Antibody Fv changes against the ribosomal silencing factor RsfS

Target, bacterial RsfS: MMQAQALLDLVKGTLLDSKGRDVHVLDVQKLTDITDFMVIVSGTSNVHIRSMTEKLVEAMHKQNLRPMGVEGTDPGDWVLIDCGDVVVHLMRPQTRDFYSLEKLWYSGKASDVLNV

Starting Fv, with heavy (H:) and light (L:) chains each numbered sequentially: VH: DVQLQESGPSLVKPSQTLSLTCSVTGDSVASNAWSWIRKFPGNRLEYMGYVFTGSFKGYNPSLKSRISITRDTSKNQYYLDLNSVTTEDTATYYCANGNGEYWGQGTLVTVSA VL: DIVLTQSPATLSVTPGNSVSLSCRASQSVDDALHWYQQKSHESPRLLIKAASELVSGIPSRFSGSGSGTDFTLSINSVETEDFGMYFCQQSYALPFTFGGGTKLEIK

Backbone model:
């Protein structure tokens, strides 16, 4: 079974390789017991977000893993991928700015780690 | 412009389930985290939990066996279910958004035989 | 659970004077500490978020400072509308917790 940190590293690497922008990792272990990390990334278009989604699902399949859920692929300006220990939000920049997801559970500056 | 309003019974019998609704206007339930907080007699506040996406939520560990927070995006509402209540659950119940900028007016729920 | 201890429990002040309210956490909460005001028969009102960020629409006589375990809410030149209860709240870790409150009352 893949550990949460290894899954996070797979997700971050895949998103960066797929040209995801402004990748933001939130450690949510102290905020919930249903997942360990939330990853937020921007895509330049709905097509780009769809491509990143497909690449991430493919990368997980190569490790004999499957997402527990994928939501929002139509219209595709905000896609959520539930990877179990990691939850990924893929968003257009304007959608990301409007909803301000990384501020919903402000838990201190130490939890806002960008690993680029 | 964001408004929250609690609704539900003001009196619940012990061992029953307390069910409350929060109606939200001016924001989408789908795009925020939404909380329940209660205030006991004697001015003690207790954070009960939150819901975000349908599967992403966090509960106060002291309530984890009895609490469920859910949402219905088509009605723009979210809900509190607290099972197996006792008189110690008598409190004013508030709904609020995730960062605490908007609160409902509060609803007093009395648990009594 | 992270315990927030507020002091003093009651603070009596003459309008026009300045006051400081203390909140101490049992362990570091970084700057994930927020201040609320609650008057009788009203809902809590967020004043300060993230230790020092003044919420839009809150008078500038309110300010917050601190990080880690020691936090202060300051009210410069208290007005009659400021009397009521003040609570700190941490969002660093579940369960999020509130302090026991400080009652600000007229001297």
């Amino acid at each position: 079974m893949m550990q949460a940190q290894a899954l996070l590293d797979l997700v971050k690497g895949t998103l960066l390789d797929s040209k995801g922008r402004d990748v933001h990792v939130l450690d949510v272990q102290k905020l919930t017991d249903i997942t360990d990390f939330m990853v937020i990334v921007s895509g330049t278009s709905n097509v780009h977000i769809r491509s990143m989604t497909e690449k991430l699902v493919e990368a997980m399949h190569k490790q004999n893993l499957r997402p527990m859920g994928v939501e929002g692929t139509d219209p595709g300006d905000w896609v959520l991928i539930d990877c179990g220990d990691v939850v990924v939000h893929l968003m257009r920049p304007q959608t990301r700015d409007f909803y301000s997801l990384e501020k919903l559970w402000y838990s201190g500056k130490a939890s806002d780690v960008l690993n680029v | 412009d964001v408004q929250l309003q609690e609704s539900g019974p003001s009196l619940v019998k012990p061992s029953q389930t307390l069910s409350l609704t929060c109606s939200v206007t001016g924001d989408s339930v789908a795009s925020n985290a939404w909380s329940w907080i209660r205030k006991f007699p004697g001015n003690r506040l207790e954070y009960m939990g939150y819901v975000f996406t349908g599967s992403f939520k966090g509960y106060n560990p002291s309530l984890k066996s009895r609490i469920s927070i859910t949402r219905d995006t088509s009605k723009n509402q979210y809900y509190l279910d607290l099972n197996s209540v006792t008189t110690e659950d008598t409190a004013t119940y508030y709904c609020a958004n995730g960062n605490g900028e908007y609160w409902g007016q509060g609803t007093l729920v009395t648990v009594s035989a | 659970d992270i315990v927030l201890t507020q002091s003093p429990a009651t603070l009596s002040v003459t309008p026009g004077n300045s006051v400081s309210l203390s909140c101490r956490a049992s362990q570091s909460v970084d700057d994930a500490l927020h201040w609320y005001q609650q008057k009788s028969h009203e809902s809590p009102r967020l004043l300060i978020k993230a230790a020092s960020e003044l919420v839009s629409g809150i008078p500038s006589r309110f300010s917050g400072s601190g990080s880690g375990t020691d936090f202060t809410l300051s009210i410069n030149s208290v007005e009659t509308e400021d009397f009521g209860m003040y609570f700190c709240q941490q969002s660093y870790a579940l369960p999020f917790t509130f302090g026991g409150g400080t009652k600000l009352e007229i001297k």

All structures and binding outcomes here were computed predictions, and none was measured at the bench.

In round 1, H:F56W + L:D30N + L:A93L rendered the binder far less sticky in the prediction, and the starting design remained the baseline. H:Phe56 had nestled among target Val28, Thr32, Ile34, Thr35, Met38 and Trp105. L:Ala93 had rested against target Lys30, while L:Asp30 only grazed Gly108 and Lys109. The variant could not be placed reliably. The larger tryptophan or leucine may have crowded its site, but no change was isolated.

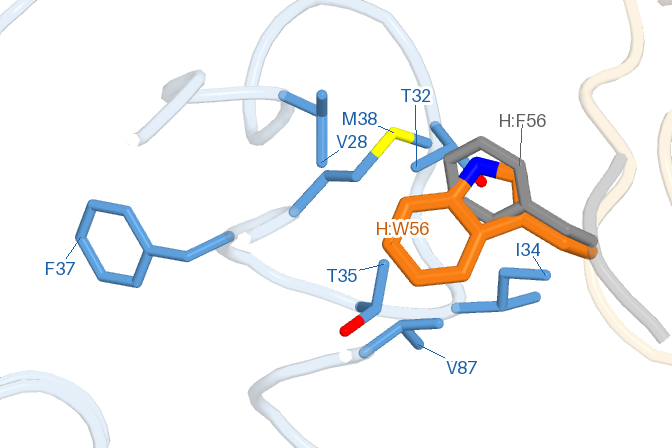
H:F56W, with the variant laid onto the earlier pose, near target Val28, Ile34 and Met38 (old side chain gray, new one orange, target residues blue). In every panel, a dashed line is a polar contact in that particular model; only those that persist from model to model count as bonds in the text.

In round 2, H:K57H left the Fv about as good a predicted binder as before, and was not kept. H:Lys57 had hydrogen-bonded to target Thr32 through its backbone, which does not require a particular side chain. Histidine preserved that bond and added contact with Ile34, to no evident benefit.

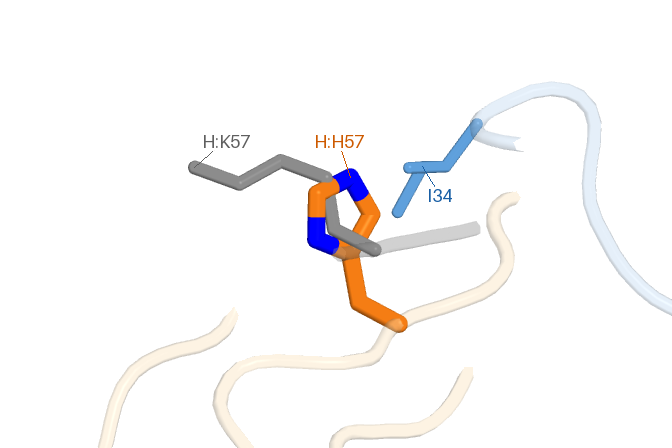
H:K57H beside target Ile34.

Round 3 tried H:S55Y + L:D31V + L:L94M, and modelled binding was far looser. H:Ser55 had only brushed target Ile34 and Asp82. L:Asp31 had hydrogen-bonded to Tyr106, and L:Leu94 had paired backbones with Lys30 while lying against Leu31. No dependable pose emerged. Valine cannot make a side-chain hydrogen bond and tyrosine needs much more room than serine, but the cause stayed unresolved and all three changes were dropped.

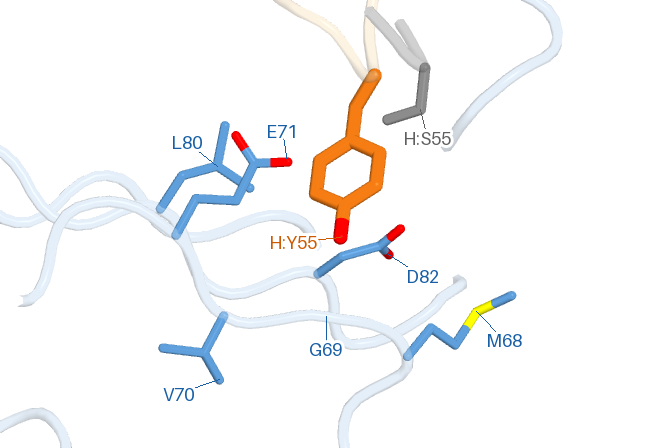
H:S55Y near target Glu71, Leu80 and Asp82.

In round 4, the H:S31R variant was predicted to bind about as tightly as the baseline. H:Ser31 had touched target Tyr99, and the longer arginine reached Trp78 as well. Arginine's flat, charged tip suits aromatic neighbours, but the extra contact was not enough for the change to be kept.

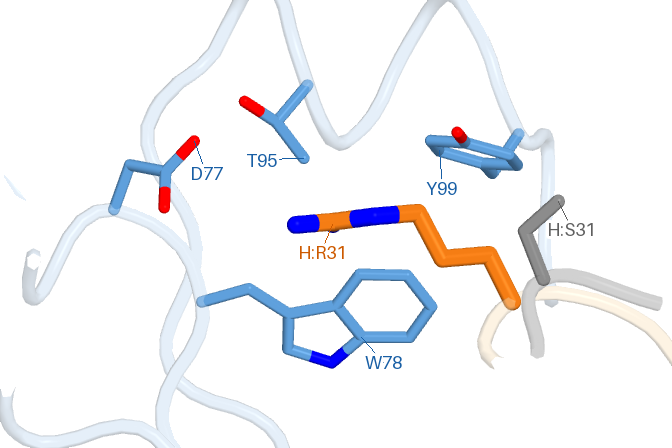
H:S31R with target Asp77, Trp78 and Tyr99.

In round 5, H:Y50D + L:D30N + L:F96Y amounted to a large downgrade in predicted binding and was discarded. H:Tyr50 had hydrogen-bonded to the backbone of target Leu31 and leaned on Trp105. L:Phe96 had also met Leu31, while L:Asp30 sat at the margin. The model found no trustworthy arrangement. A charge and a new hydroxyl beside this hydrophobic patch were both plausible liabilities.

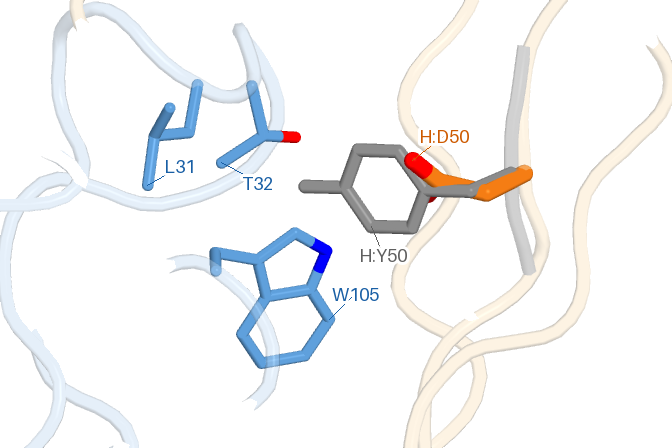
H:Y50D, with the variant laid onto the earlier pose, near target Leu31, Thr32 and Trp105.

In round 6, H:Y50H alone sharply reduced computed binding, so the baseline stood. Again the complex could not be modelled with confidence. Histidine is aromatic, but shorter and more polar than tyrosine, and probably could not both reach the target's Leu31 backbone and cover Trp105. The same shortfall in reach could have applied to aspartate in round 5.

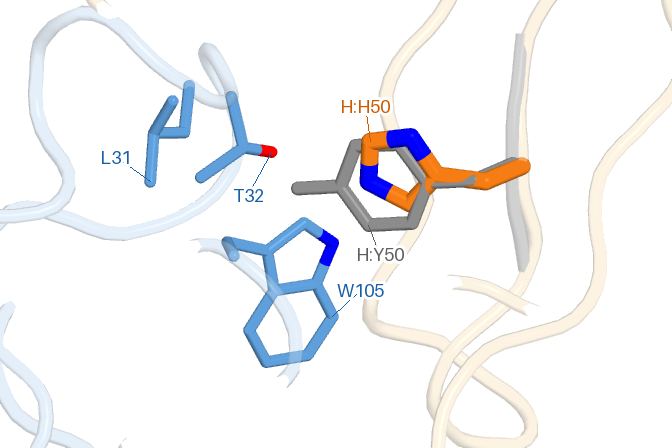
H:Y50H, with the variant laid onto the earlier pose, near target Leu31, Thr32 and Trp105.

In round 7, H:S31R + H:G98V + L:D31S made the Fv stickier in the prediction, and all three changes entered the baseline. H:Arg31 touched target Trp78 and Tyr99 and this time formed a salt bridge with Asp77. H:Gly98 had scarcely reached Leu104, whereas valine sat against Leu104 and Trp105. L:Ser31 gave up the aspartate's hold on Tyr106. Elsewhere, H:Ser55 gained a hydrogen bond to Asp82, L:Ala32 left Ser107, and L:Ser91 lost its bond to the Tyr106 backbone. Valine filling a hydrophobic gap was an attractive explanation, since arginine alone had been neutral, but it was never tested separately.

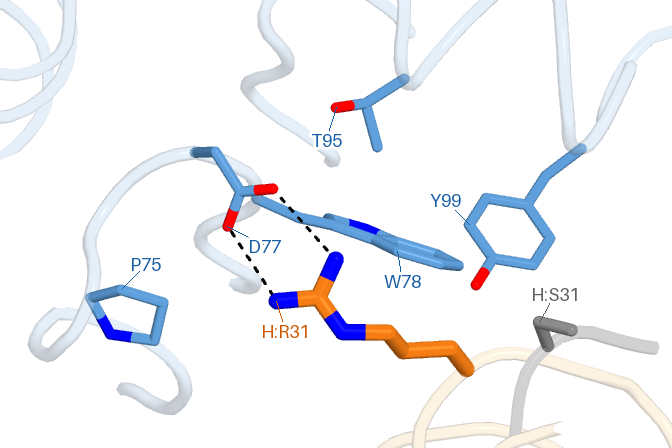
H:S31R with target Asp77, Trp78 and Tyr99.

In round 8, H:N99F left the Fv a weaker predicted binder and was set aside. H:Asn99 had lain against target Leu104, and phenylalanine touched both Leu104 and Lys103. The contacts did not explain the loss, though the position may suit a small polar side chain better than a large ring.

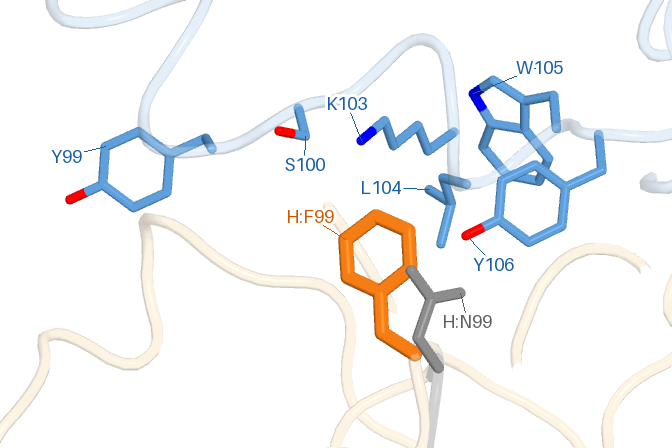
H:N99F near target Lys103, Leu104 and Trp105.

Round 9 tried H:K57H + L:A32T, which tightened modelled binding and became the baseline. H:His57 again kept the backbone bond to target Thr32 and added Ile34. L:Ala32 had by now been only skimming Trp105 and Tyr106, and the somewhat larger threonine settled against Tyr106. Meanwhile H:Arg31 traded Asp77 and Trp78 for target Phe98, and H:Phe52 lost contact with His89. The neutral result of round 2 pointed toward threonine as the useful change, but that round had used a different baseline.

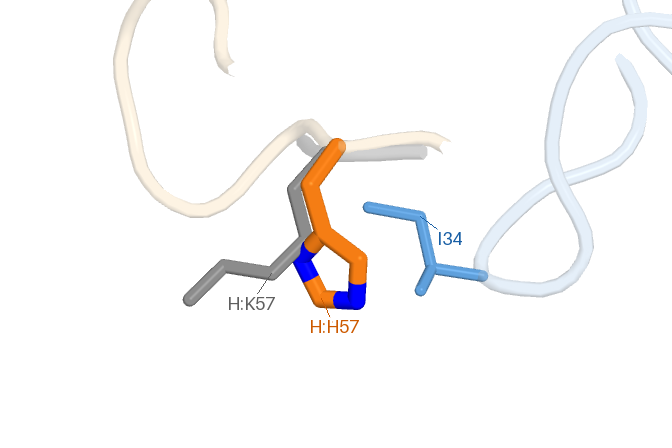
H:K57H beside target Ile34.

In round 10, the H:F56L + L:T32N variant was predicted to bind less tightly than the baseline and was not kept. H:Leu56 retained target Thr32 and Ile34 but lost Val28, Thr35, Met38 and Trp105. L:Asn32 only grazed the Tyr106 that threonine had rested on, and H:Phe52 slipped off Met38. Leucine seemed too small to replace the ring, though either change could have contributed.

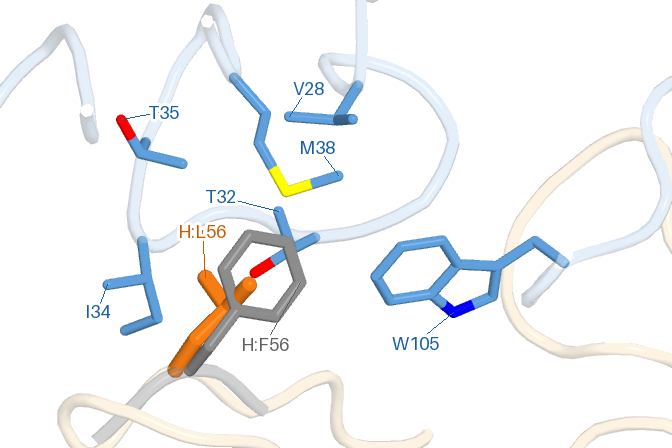
H:F56L among target Val28, Thr32, Ile34, Met38 and Trp105.

In round 11, H:R31S + H:N99L was a downgrade in computed binding, and the baseline held. Returning to serine gave up target Phe98 and most of the contact with Tyr99. In this baseline H:Asn99 hydrogen-bonded to the Trp105 backbone and touched Tyr106. Leucine met Lys103 and Tyr106 but had no polar group for that bond. H:Val98 and L:Phe96 also came away from Trp105. The cost could not be divided between the two changes.

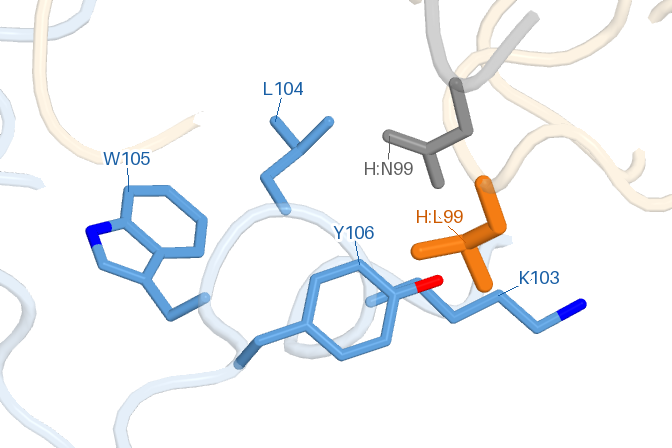
H:N99L near target Lys103, Trp105 and Tyr106.

In round 12, H:N99F, now on the newer baseline, greatly reduced predicted binding and was dropped again. The ring lay against target Tyr99, Ser100, Leu101 and Leu104, abandoning the asparagine's bond to the Trp105 backbone and its contact with Tyr106. H:Val98 and L:Phe96 again lost Trp105. As the same losses had accompanied leucine, a bulky nonpolar residue here appeared to disturb how the neighbouring residues sat around Trp105.

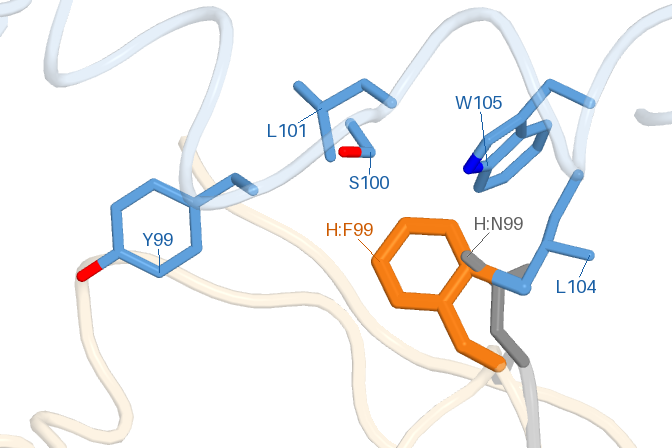
H:N99F, with the old binder laid onto the new pose, near target Tyr99, Leu101, Leu104 and Trp105.

In round 13, H:A33R + H:F52P rendered the binder far less sticky in the model, and neither change was kept. H:Ala33 had sat just within reach of target Leu104 and Trp105, and H:Phe52 had covered Met38, Leu101, Leu104 and Trp105. No credible pose was obtained. Proline removed a central ring and constrained the loop, while arginine brought bulk and charge to a hydrophobic surface. Either might have been enough.

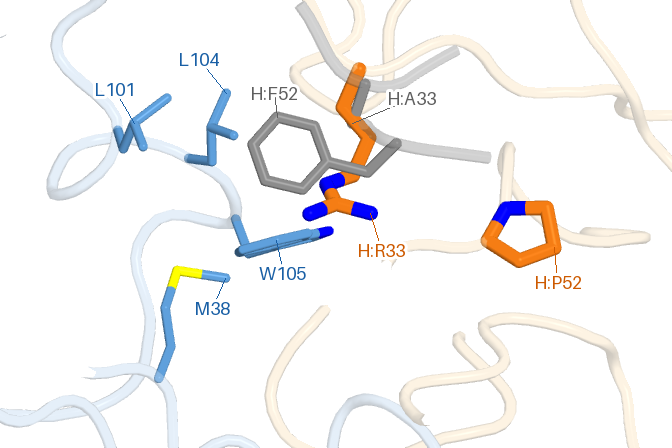
H:F52P + H:A33R, with the variant laid onto the earlier pose, near target Met38, Leu101, Leu104 and Trp105.

In round 14, H:T53V left the Fv a stronger predicted binder and joined the baseline. Both residues lay against target Trp78. Valine has nearly the shape of threonine, with a methyl in place of the hydroxyl, so it probably offered the indole ring a better nonpolar partner. H:Arg31 also moved off target Phe98 and regained Trp78 and the Asp77 salt bridge, which may have helped.

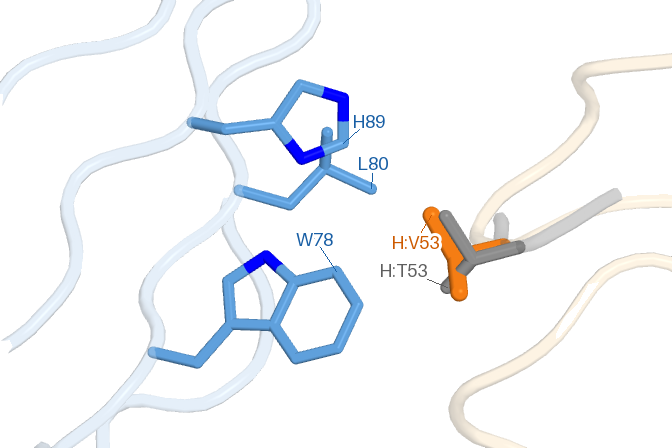
H:T53V near target Trp78, Leu80 and His89.

Round 15 tried L:T32E, which loosened modelled binding and was not kept. L:Thr32 had contacted target Tyr106 and Ser107. Glutamate hydrogen-bonded to Ser107 but let go of Tyr106. H:Arg31 lost Asp77 and Trp78, and L:Ser91 lost a hydrogen bond to the Trp105 backbone. As with asparagine in round 10, a longer, more polar side chain seemed a poor match for the tyrosine ring.

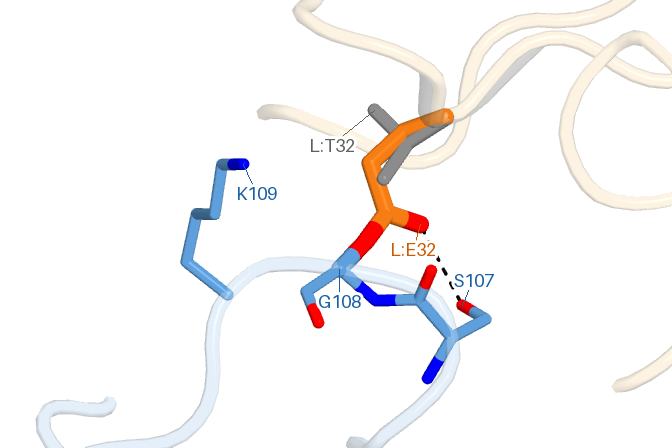
L:T32E, with the old binder laid onto the new pose, near target Ser107, Gly108 and Lys109.

The best design was the round 14 baseline, carrying H:S31R + H:T53V + H:K57H + H:G98V + L:D31S + L:A32T. It was predicted to bind far better than the starting Fv, with a confidently modelled interface.

Final Fv: VH: DVQLQESGPSLVKPSQTLSLTCSVTGDSVARNAWSWIRKFPGNRLEYMGYVFVGSFHGYNPSLKSRISITRDTSKNQYYLDLNSVTTEDTATYYCANVNGEYWGQGTLVTVSA VL: DIVLTQSPATLSVTPGNSVSLSCRASQSVDSTLHWYQQKSHESPRLLIKAASELVSGIPSRFSGSGSGTDFTLSINSVETEDFGMYFCQQSYALPFTFGGGTKLEIK

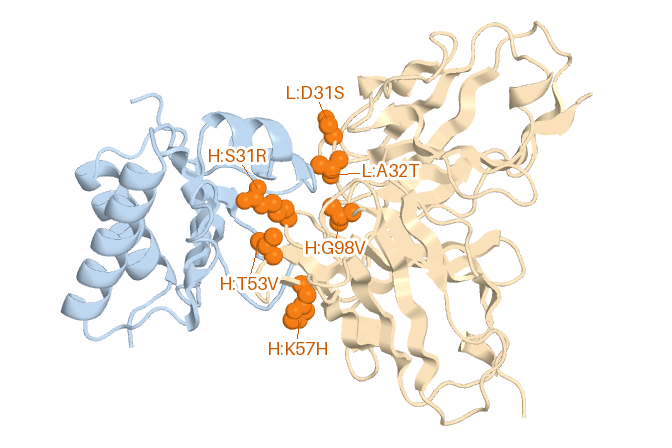
The final complex, with the target pale blue, the binder pale orange and the side chains that differ from the start as orange spheres.

Overall, the predictions favored close nonpolar cover of the target surface formed by Leu31, Met38, Leu101, Leu104 and Trp105. The aromatic side chains of H:Tyr50, H:Phe52, H:Phe56 and L:Phe96 carried this core, with the small H:Ala33 and H:Val98 beside them. Tyrosine at H:50 had the most direct support, since histidine alone caused a large predicted loss. The others were changed only in combination.

Around the core, the predictions favored compact, branched residues against target rings, with H:Val53 on Trp78 and L:Thr32 on Tyr106. They also preferred the small, polar asparagine at H:99, although its contacts varied between models. H:Tyr50, H:His57, L:Ser91 and L:Leu94 supplied hydrogen bonds involving backbone atoms. Charged residues paired with target partners, H:Arg31 with Asp77, H:Lys64 with Asp33 and L:Asp30 with Lys109, though the arginine's bridge came and went.

The predictions disfavored bulky hydrophobic residues at H:99, longer polar ones at L:32, and shorter replacements for H:Tyr50. Every combination that altered a core aromatic residue also fared worse, and additional contacts alone were no guarantee of better predicted binding.